Substitutions in a nanobody designed against a DUF4186 domain protein

The target is a DUF4186 domain-containing protein from Candidatus Pacearchaeota, or possibly one domain of it: MDDIFNRLERSKFRSGIHLNEKEKNFVADKGMQKIGEDAYDIFDKKIRIKKDNDGKQTPWHGHSVFVAQHGTATCCRKCIEKWYKIPQNKVLDDNEIKFFLEIILRWIEKEAKN

The starting binder is a nanobody (VHH) of 116 residues: QVQLVESGGGLVRTGGSLRLSCAASGSNLGKRHMKWYRQAPGLQREWIATIFTDGSTQYASSVEGRFTGSRENEETVYLYLNNLEPEDTAVYYCEVLVIRNLVIYWGQGTQVTVSS

The predicted pose of the binder on its target:
Amino acid sequence: MDDIFNRLERSKFRSGIHLNEKEKNFVADKGMQKIGEDAYDIFDKKIRIKKDNDGKQTPWHGHSVFVAQHGTATCCRKCIEKWYKIPQNKVLDDNEIKFFLEIILRWIEKEAKN
Amino acid sequence: QVQLVESGGGLVRTGGSLRLSCAASGSNLGKRHMKWYRQAPGLQREWIATIFTDGSTQYASSVEGRFTGSRENEETVYLYLNNLEPEDTAVYYCEVLVIRNLVIYWGQGTQVTVSS
């Protein structure tokens, strides 16, 4: 867990991605339990299996989880392969999804405190 | 505490059908995706189906077109196994990831055996 956050901090691109004030308020209004449920739904529907439009399935704004996906390099299967070494064509299992949810929620909690 | 109980497994001939069920119980379950996995002897567990909270479904390519998942309610889902082949012989598990504590819960499994 800490190793991936250290690697993300070294990336100028990834470390420059932050929640804006609207996105922080969105997190506060929904609460972390609901944010986690939304993240699971997003990962199950958009990330578990590589999509034909891989690289285009995660919006940049809207839901705060989308911003977190860009900040953690979990926005598409190509990024996941590069950063987490999971083959793009592997169907993710729930241990892998759980790992990504832990990363997403930790990233959001850190950003919401700022 | 979450408990999952599968049922409906058995011995069937090639081309046969079965209906598996999974009943979930426990506090604070709420709506959740419920998943089906299977494990053939000597192999790793294989994801085969997801039944989403909205009732929509997603399947592994190995079973798509033959297996159909459905949700009866927040606690009970089914997996209809059709046109079974010997390669479908496995222990079938249901699984849920509970977001509150990020814990994966598994049922005990139900054996499906397909004879030629």

The site is mostly helical. One stretch of the target presents Tyr40 among the charged residues Glu37, Asp41, Asp44 and Lys45, followed by Arg48 and Ile49 in a loop. Another supplies Val91, Asp93, Asp94, Asn95, Lys98, Leu101 and Glu102. The nanobody meets this surface with all three CDRs and with framework residues Tyr37 and Trp47. Numbering is sequential along each chain and follows no antibody scheme.

Every structure and binding outcome here is a computer model's prediction, and none is measured. Each variant is built on and compared with the template, meaning the best design so far, which at first is the starting sequence.

1. Q58K puts a positive charge in CDR2, where the binder's Gln58 rests against the target's Ile49. The substitution is predicted to diminish binding sharply. The model cannot place this variant with confidence, so there are no new contacts to read. One plausible cause is repulsion, since the target's Lys45, Arg48 and Lys51 are all nearby and should tolerate a neutral amide more easily than another cation.

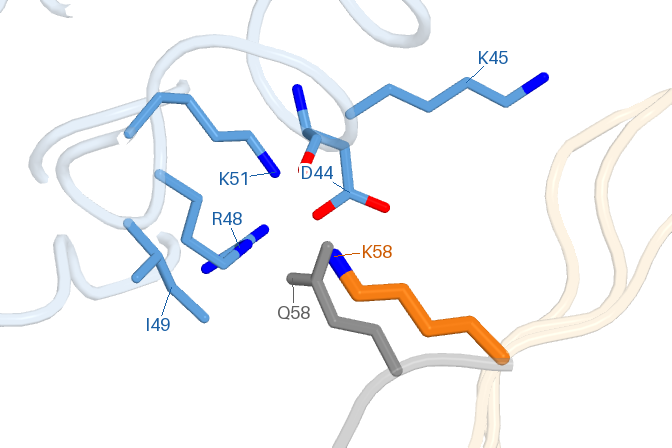
Q58K near target residues Lys45, Arg48, Ile49 and Lys51, with the old side chain in gray, the new one in orange and the target's residues in blue. These views use one predicted model apiece and draw its polar contacts as dashes; the description keeps to bonds found in a majority of the models.

2. E95Y replaces a CDR3 glutamate that touches the target's Asp94, an arrangement that holds two negative charges close together. This variant scores below the template, and its pose is uncertain. Removing a like-charge pair looks attractive on paper, but the tyrosine ring may be too bulky for the space. The glutamate might also help balance the binder's own Lys35, which reaches the same aspartate.

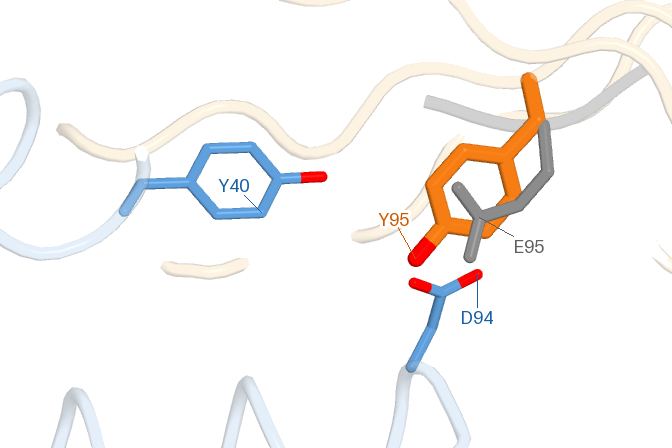
E95Y beside the target's Tyr40 and Asp94.

3. L97I swaps one isomer for another in CDR3, where Leu97 lies against the target's Tyr40 and Lys98. The change is expected to hurt, and no reliable complex emerges. Isoleucine has the same volume and similar hydrophobicity but branches closer to the backbone. That suggests the fit against the tyrosine ring and the lysine's hydrocarbon stem depends on the exact shape of the side chain.

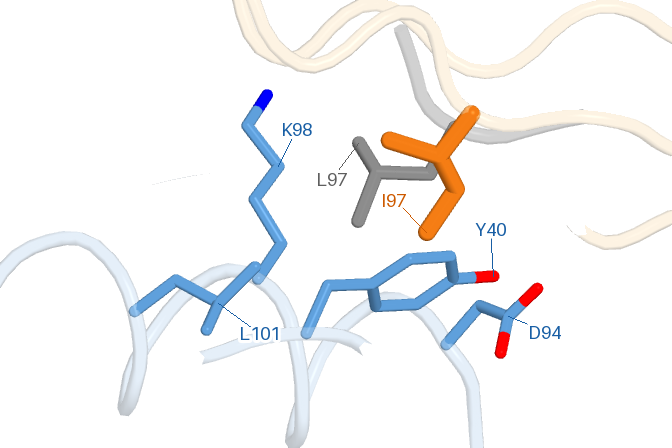
L97I with target residues Tyr40, Asp94, Lys98 and Leu101.

4. H33R, T50M and L102Y come together, one in each CDR. In the template, His33 contacts the target's Tyr40 and Asp44 and hydrogen-bonds to Asp41, Thr50 has no lasting partner, and Leu102 leans on the target's Leu101 and Glu102. The combination is predicted to be harmful. The new Arg33 touches the target's Tyr40 and forms salt bridges with Asp41 and Asp44, while Met50 reaches the target's Asp44 and Arg48. Tyr102 leaves the target's Leu101, keeps Glu102, and meets Lys98 through both packing and a backbone hydrogen bond. Elsewhere, the binder's Lys35 loses its salt bridge to Asp44, and its Leu97 and Ile104 both lose Lys98, although Leu97 picks up Asp94. The new contacts may be displacing more useful ones, but the blame cannot be assigned to any single substitution.

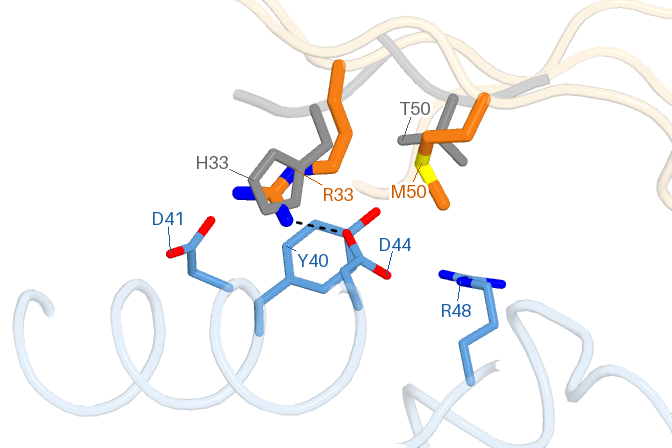
H33R and T50M with the target's Tyr40, Asp41, Asp44 and Arg48.

5. F52Q exchanges a CDR2 aromatic ring, which lies across the target's Asp44 and Lys45, for a flexible amide. The result scores far below the template, with no dependable binding geometry. Charged residues have nonpolar carbon atoms too, especially along a lysine, and a flat ring probably covers these better than glutamine can. A charged patch does not automatically call for a polar partner.

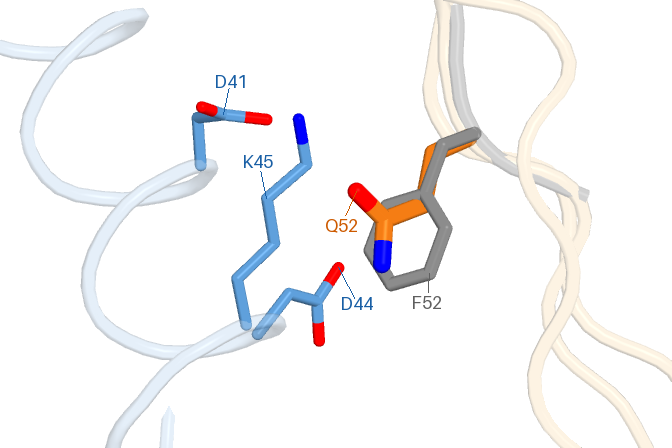
F52Q laid onto the template's pose, near target residues Asp41, Asp44 and Lys45.

6. E95R reverses the charge of the binder glutamate that sits against the target's Asp94. This is expected to hurt badly. The model settles on no clear pose, so there is no evidence of a new salt bridge. Both tyrosine and arginine are larger than glutamate and lack its negative charge, so either crowding or lost charge balance could explain the two results. Arginine would also add a cation near the binder's Lys35 and the target's Arg48.

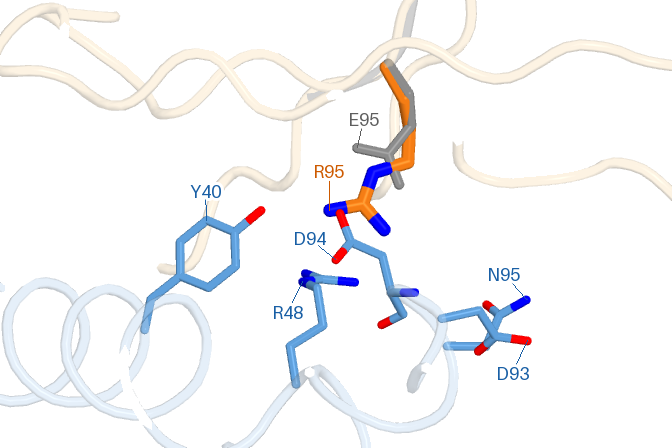
E95R superimposed on the template's pose, with the target's Tyr40, Arg48, Asp93, Asp94 and Asn95.

7. T50K installs a long, positive side chain at a CDR2 position where threonine makes no consistent contact with the target. A large drop in binding is predicted, and the nanobody's placement becomes unreliable. The target's Asp44 is a possible partner, but Arg48 is beside it and the binder's Lys35 already pairs with that aspartate. Together with the variant containing Met50, this hints that there is little spare room here.

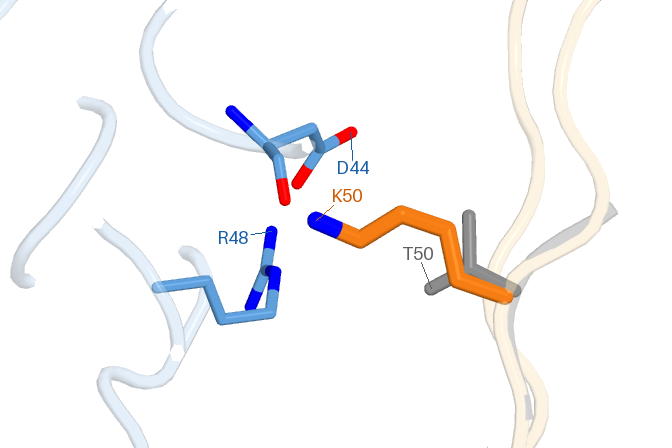
T50K laid onto the template's pose beside target residues Asp44 and Arg48.

8. L97Q puts a polar side chain of roughly similar size in place of the leucine that contacts the target's Tyr40 and Lys98. The substitution is predicted to be very harmful, and it yields no trustworthy pose. A likely reason is that an amide pays a price for leaving water, while also failing to reproduce leucine's forked, nonpolar tip.

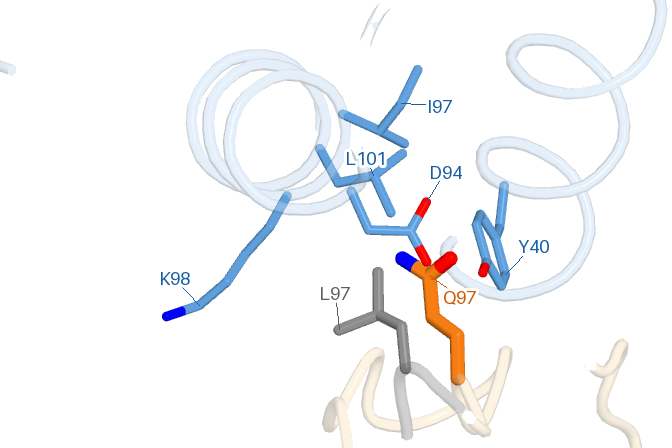
L97Q on the template's pose, among the target's Tyr40, Asp94, Ile97, Lys98 and Leu101.

9. L97S shortens the same leucine, the neighbor of the target's Tyr40 and Lys98, to a small hydroxyl side chain. This variant scores far below the template. No contacts can be assigned with confidence, but serine is presumably too short to fill the space and would leave a gap near the middle of the interface.

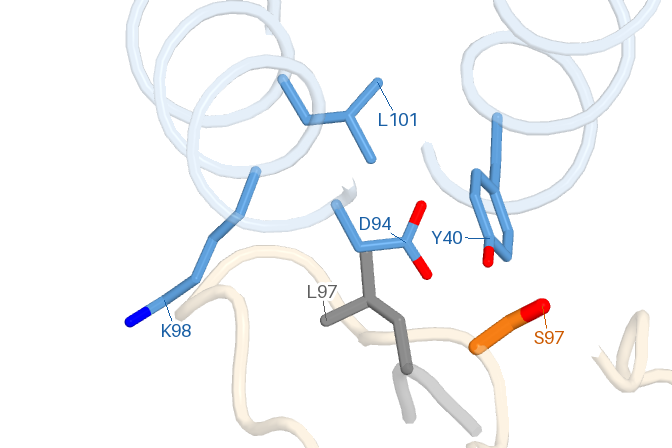
L97S overlaid on the template's pose, with target residues Tyr40, Asp94, Lys98 and Leu101.

10. L97R trades the leucine lying against the target's Tyr40 and Lys98 for an arginine, with the target's Asp94 not far away. It is predicted to diminish binding greatly, and the model finds no convincing arrangement. Extra length and a positive charge beside Lys98 are both plausible problems. As with the other replacements here, the simplest reading is that a closely fitting nonpolar shape has been lost.

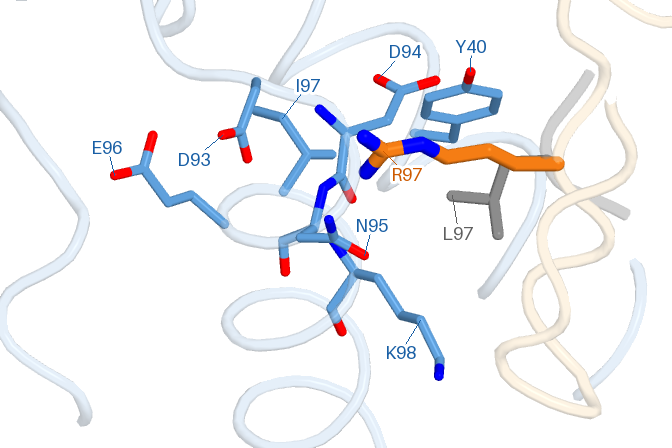
L97R placed on the template's pose, with target residues including Tyr40, Asp94, Glu96 and Lys98.

11. H33Q changes the CDR1 histidine that touches the target's Tyr40 and Asp44 and hydrogen-bonds to Asp41. The substitution is predicted to boost binding, and this variant becomes the template. The binder's Gln33 stays against Tyr40 and hydrogen-bonds to both Asp41 and Asp44, while its Gln58 loses contact with the target's Ile49. A flexible amide may settle into this spot more comfortably than the histidine ring, though the result does not establish that the added hydrogen bond is responsible.

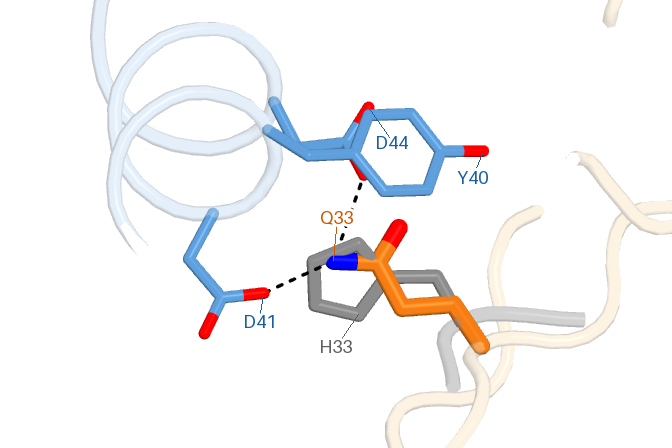
H33Q with the target's Tyr40, Asp41 and Asp44.

12. Q33K places a positive charge where the new glutamine contacts the target's Tyr40 and hydrogen-bonds to Asp41 and Asp44. Binding is expected to suffer heavily, and the complex is no longer modelled with confidence. The template's contacts do not explain this, because lysine looks like a natural partner for two aspartates. Evidently a complementary charge is not enough at this position.

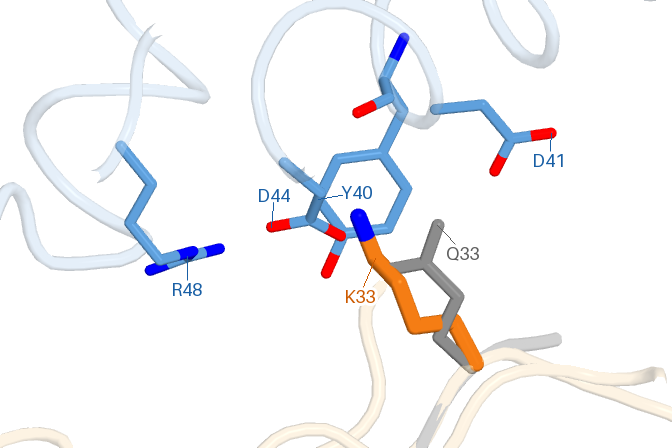
Q33K laid onto the template's pose, near target residues Tyr40, Asp41, Asp44 and Arg48.

13. R32N replaces the adjacent CDR1 arginine, which has no stable contact with the target, with a smaller, neutral residue. The variant scores above the template and takes its place, carrying R32N and H33Q forward. Asn32 does not engage the target either, and the only contact change is that the binder's Leu102 no longer touches the target's Lys98. The contacts offer no explanation for the gain. An indirect effect on loop shape or local charge is possible.

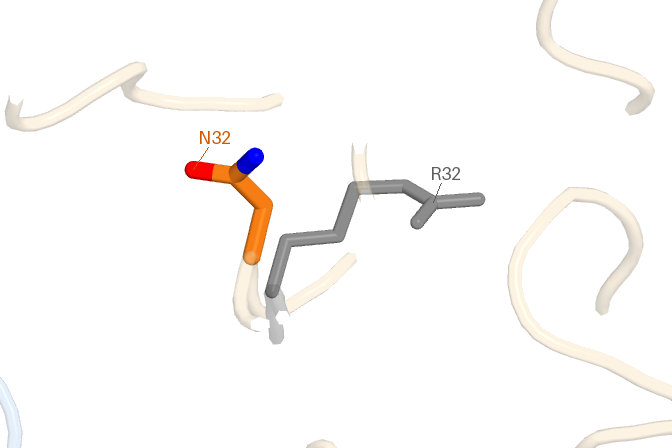
R32N, with no target residue close enough to be drawn.

14. K35W puts a large aromatic ring in place of a well-connected CDR1 lysine. Lys35 forms salt bridges with the target's Asp44 and Asp94, hydrogen-bonds to Tyr40, and fits against Tyr40, Asp94 and the like-charged Arg48. The substitution is predicted to be severely harmful, leaving no credible pose. The lysine links acidic residues from both stretches of the site, which tryptophan cannot do. That loss, along with the added bulk, probably outweighs any relief of repulsion from Arg48.

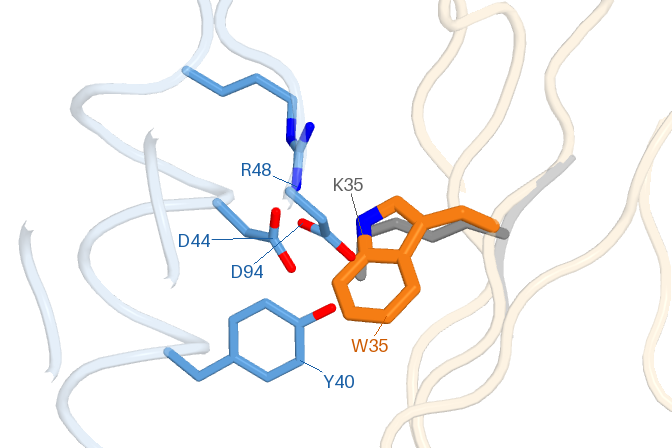
K35W superimposed on the template's pose, with the target's Tyr40, Asp44, Arg48 and Asp94.

15. Q33R, V103R and I104L are made together. Beforehand, the binder's Gln33 touches the target's Tyr40 and hydrogen-bonds to Asp41 and Asp44. In CDR3, Val103 has no regular partner, and Ile104 sits against the target's Asp94, Asn95 and Lys98. The set is expected to help, and all three substitutions join the template. Arg33 lies along Tyr40 and Asp41 and forms salt bridges with Asp41 and Asp44. Arg103 makes no persistent contact, and Leu104 keeps isoleucine's partners. The binder's Lys35 loses its packing against Tyr40 but retains the Asp44 salt bridge that disappears in variant 4, which also contains Arg33. Preserving that bridge may be part of the difference, but the gain could come from any of the three substitutions.

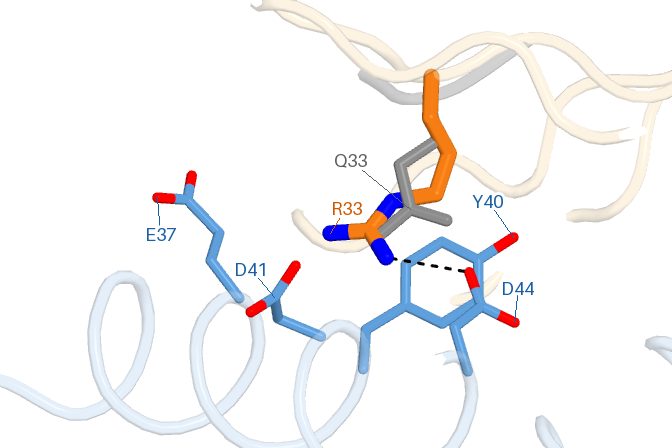
Q33R with target residues Glu37, Tyr40, Asp41 and Asp44.

16. L97F keeps the binder's position 97 hydrophobic but enlarges the side chain that meets the target's Tyr40 and Lys98. It scores far below the template, and its placement on the target is unresolved. The ring is probably too large or too rigid for the space. With isoleucine, glutamine, serine and arginine also predicted to do worse, the preference appears to be for leucine's particular shape as well as its nonpolar character.

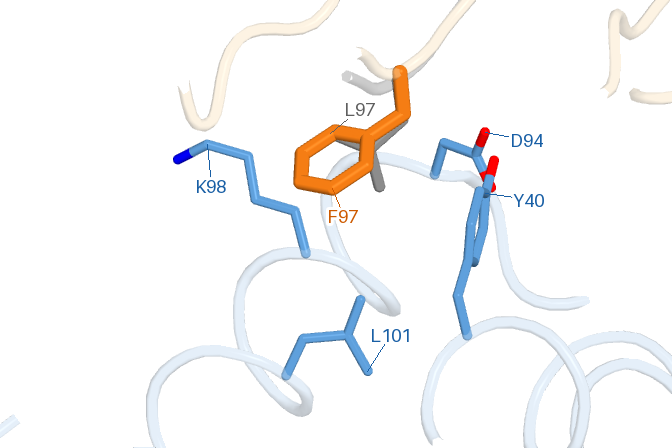
L97F on the template's pose, beside the target's Tyr40, Asp94, Lys98 and Leu101.

17. R33P substitutes proline for the arginine that contacts the target's Tyr40 and forms salt bridges with Asp41 and Asp44. The change is predicted to be harmless, scoring about level with the template, which keeps Arg33. Pro33 touches only Tyr40, and the binder's Lys35 no longer rests against the target's Arg48. Since the salt bridges vanish at little predicted cost, they may contribute little overall, or proline may compensate by stiffening the loop. This is further reason not to credit those bridges with the gain in variant 15.

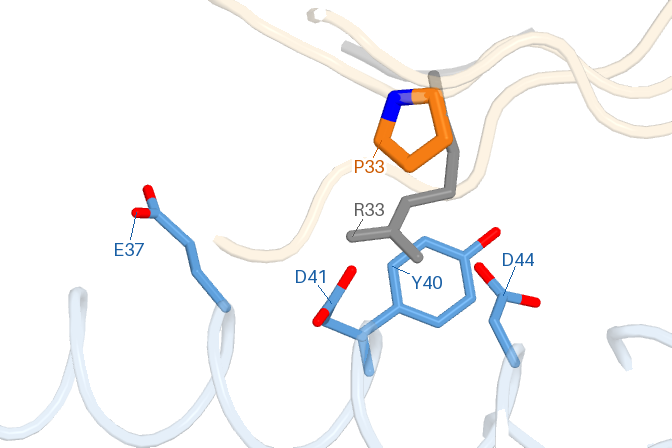
R33P with the target's Glu37, Tyr40, Asp41 and Asp44.

The best design overall is variant 15, which differs from the start by R32N, H33R, V103R and I104L. It scores far above the starting nanobody, and its interface is predicted with confidence.

Its sequence is: QVQLVESGGGLVRTGGSLRLSCAASGSNLGKNRMKWYRQAPGLQREWIATIFTDGSTQYASSVEGRFTGSRENEETVYLYLNNLEPEDTAVYYCEVLVIRNLRLYWGQGTQVTVSS

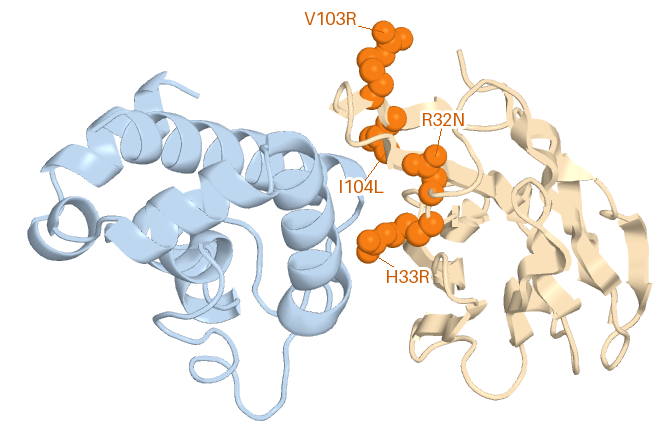
The whole final complex, with the target in pale blue, the binder in pale orange and the side chains that differ from the start as orange spheres.

For this target, the predictions favor keeping the central contacts as they are. On the binder, that means a lysine at 35 to span the target's Asp44 and Asp94, a leucine at 97 against Tyr40 and Lys98, and a phenylalanine at 52 over Asp44 and Lys45. The binder's Glu95 is preferred to tyrosine or arginine despite its acidic neighbor. Neutral Gln58, which finally hydrogen-bonds to the backbone of the target's Asp44, is preferred to lysine.

Around that center, the modelled interface uses aromatic and aliphatic side chains. The binder's Tyr37 meets the target's Asp93 and Asp94, its Trp47 covers Arg48, Ile49 and Val91, and its Ile99 lies on Gly36, Glu37 and Tyr40, although none of these three is varied. Binder leucines at 102 and 104 contact the target helix that carries Asp94, Lys98 and Leu101.

Binder position 33 allows more choice. Glutamine, arginine and proline all appear in well-scoring designs and all touch the target's Tyr40, whereas lysine is strongly disfavored. Asparagine is favored over arginine at 32 even without a direct contact. The predictions argue against reshaping Leu97, putting bulky residues at 35 or 95, and adding a positive charge at 50, 58 or 95 merely because a target aspartate is nearby.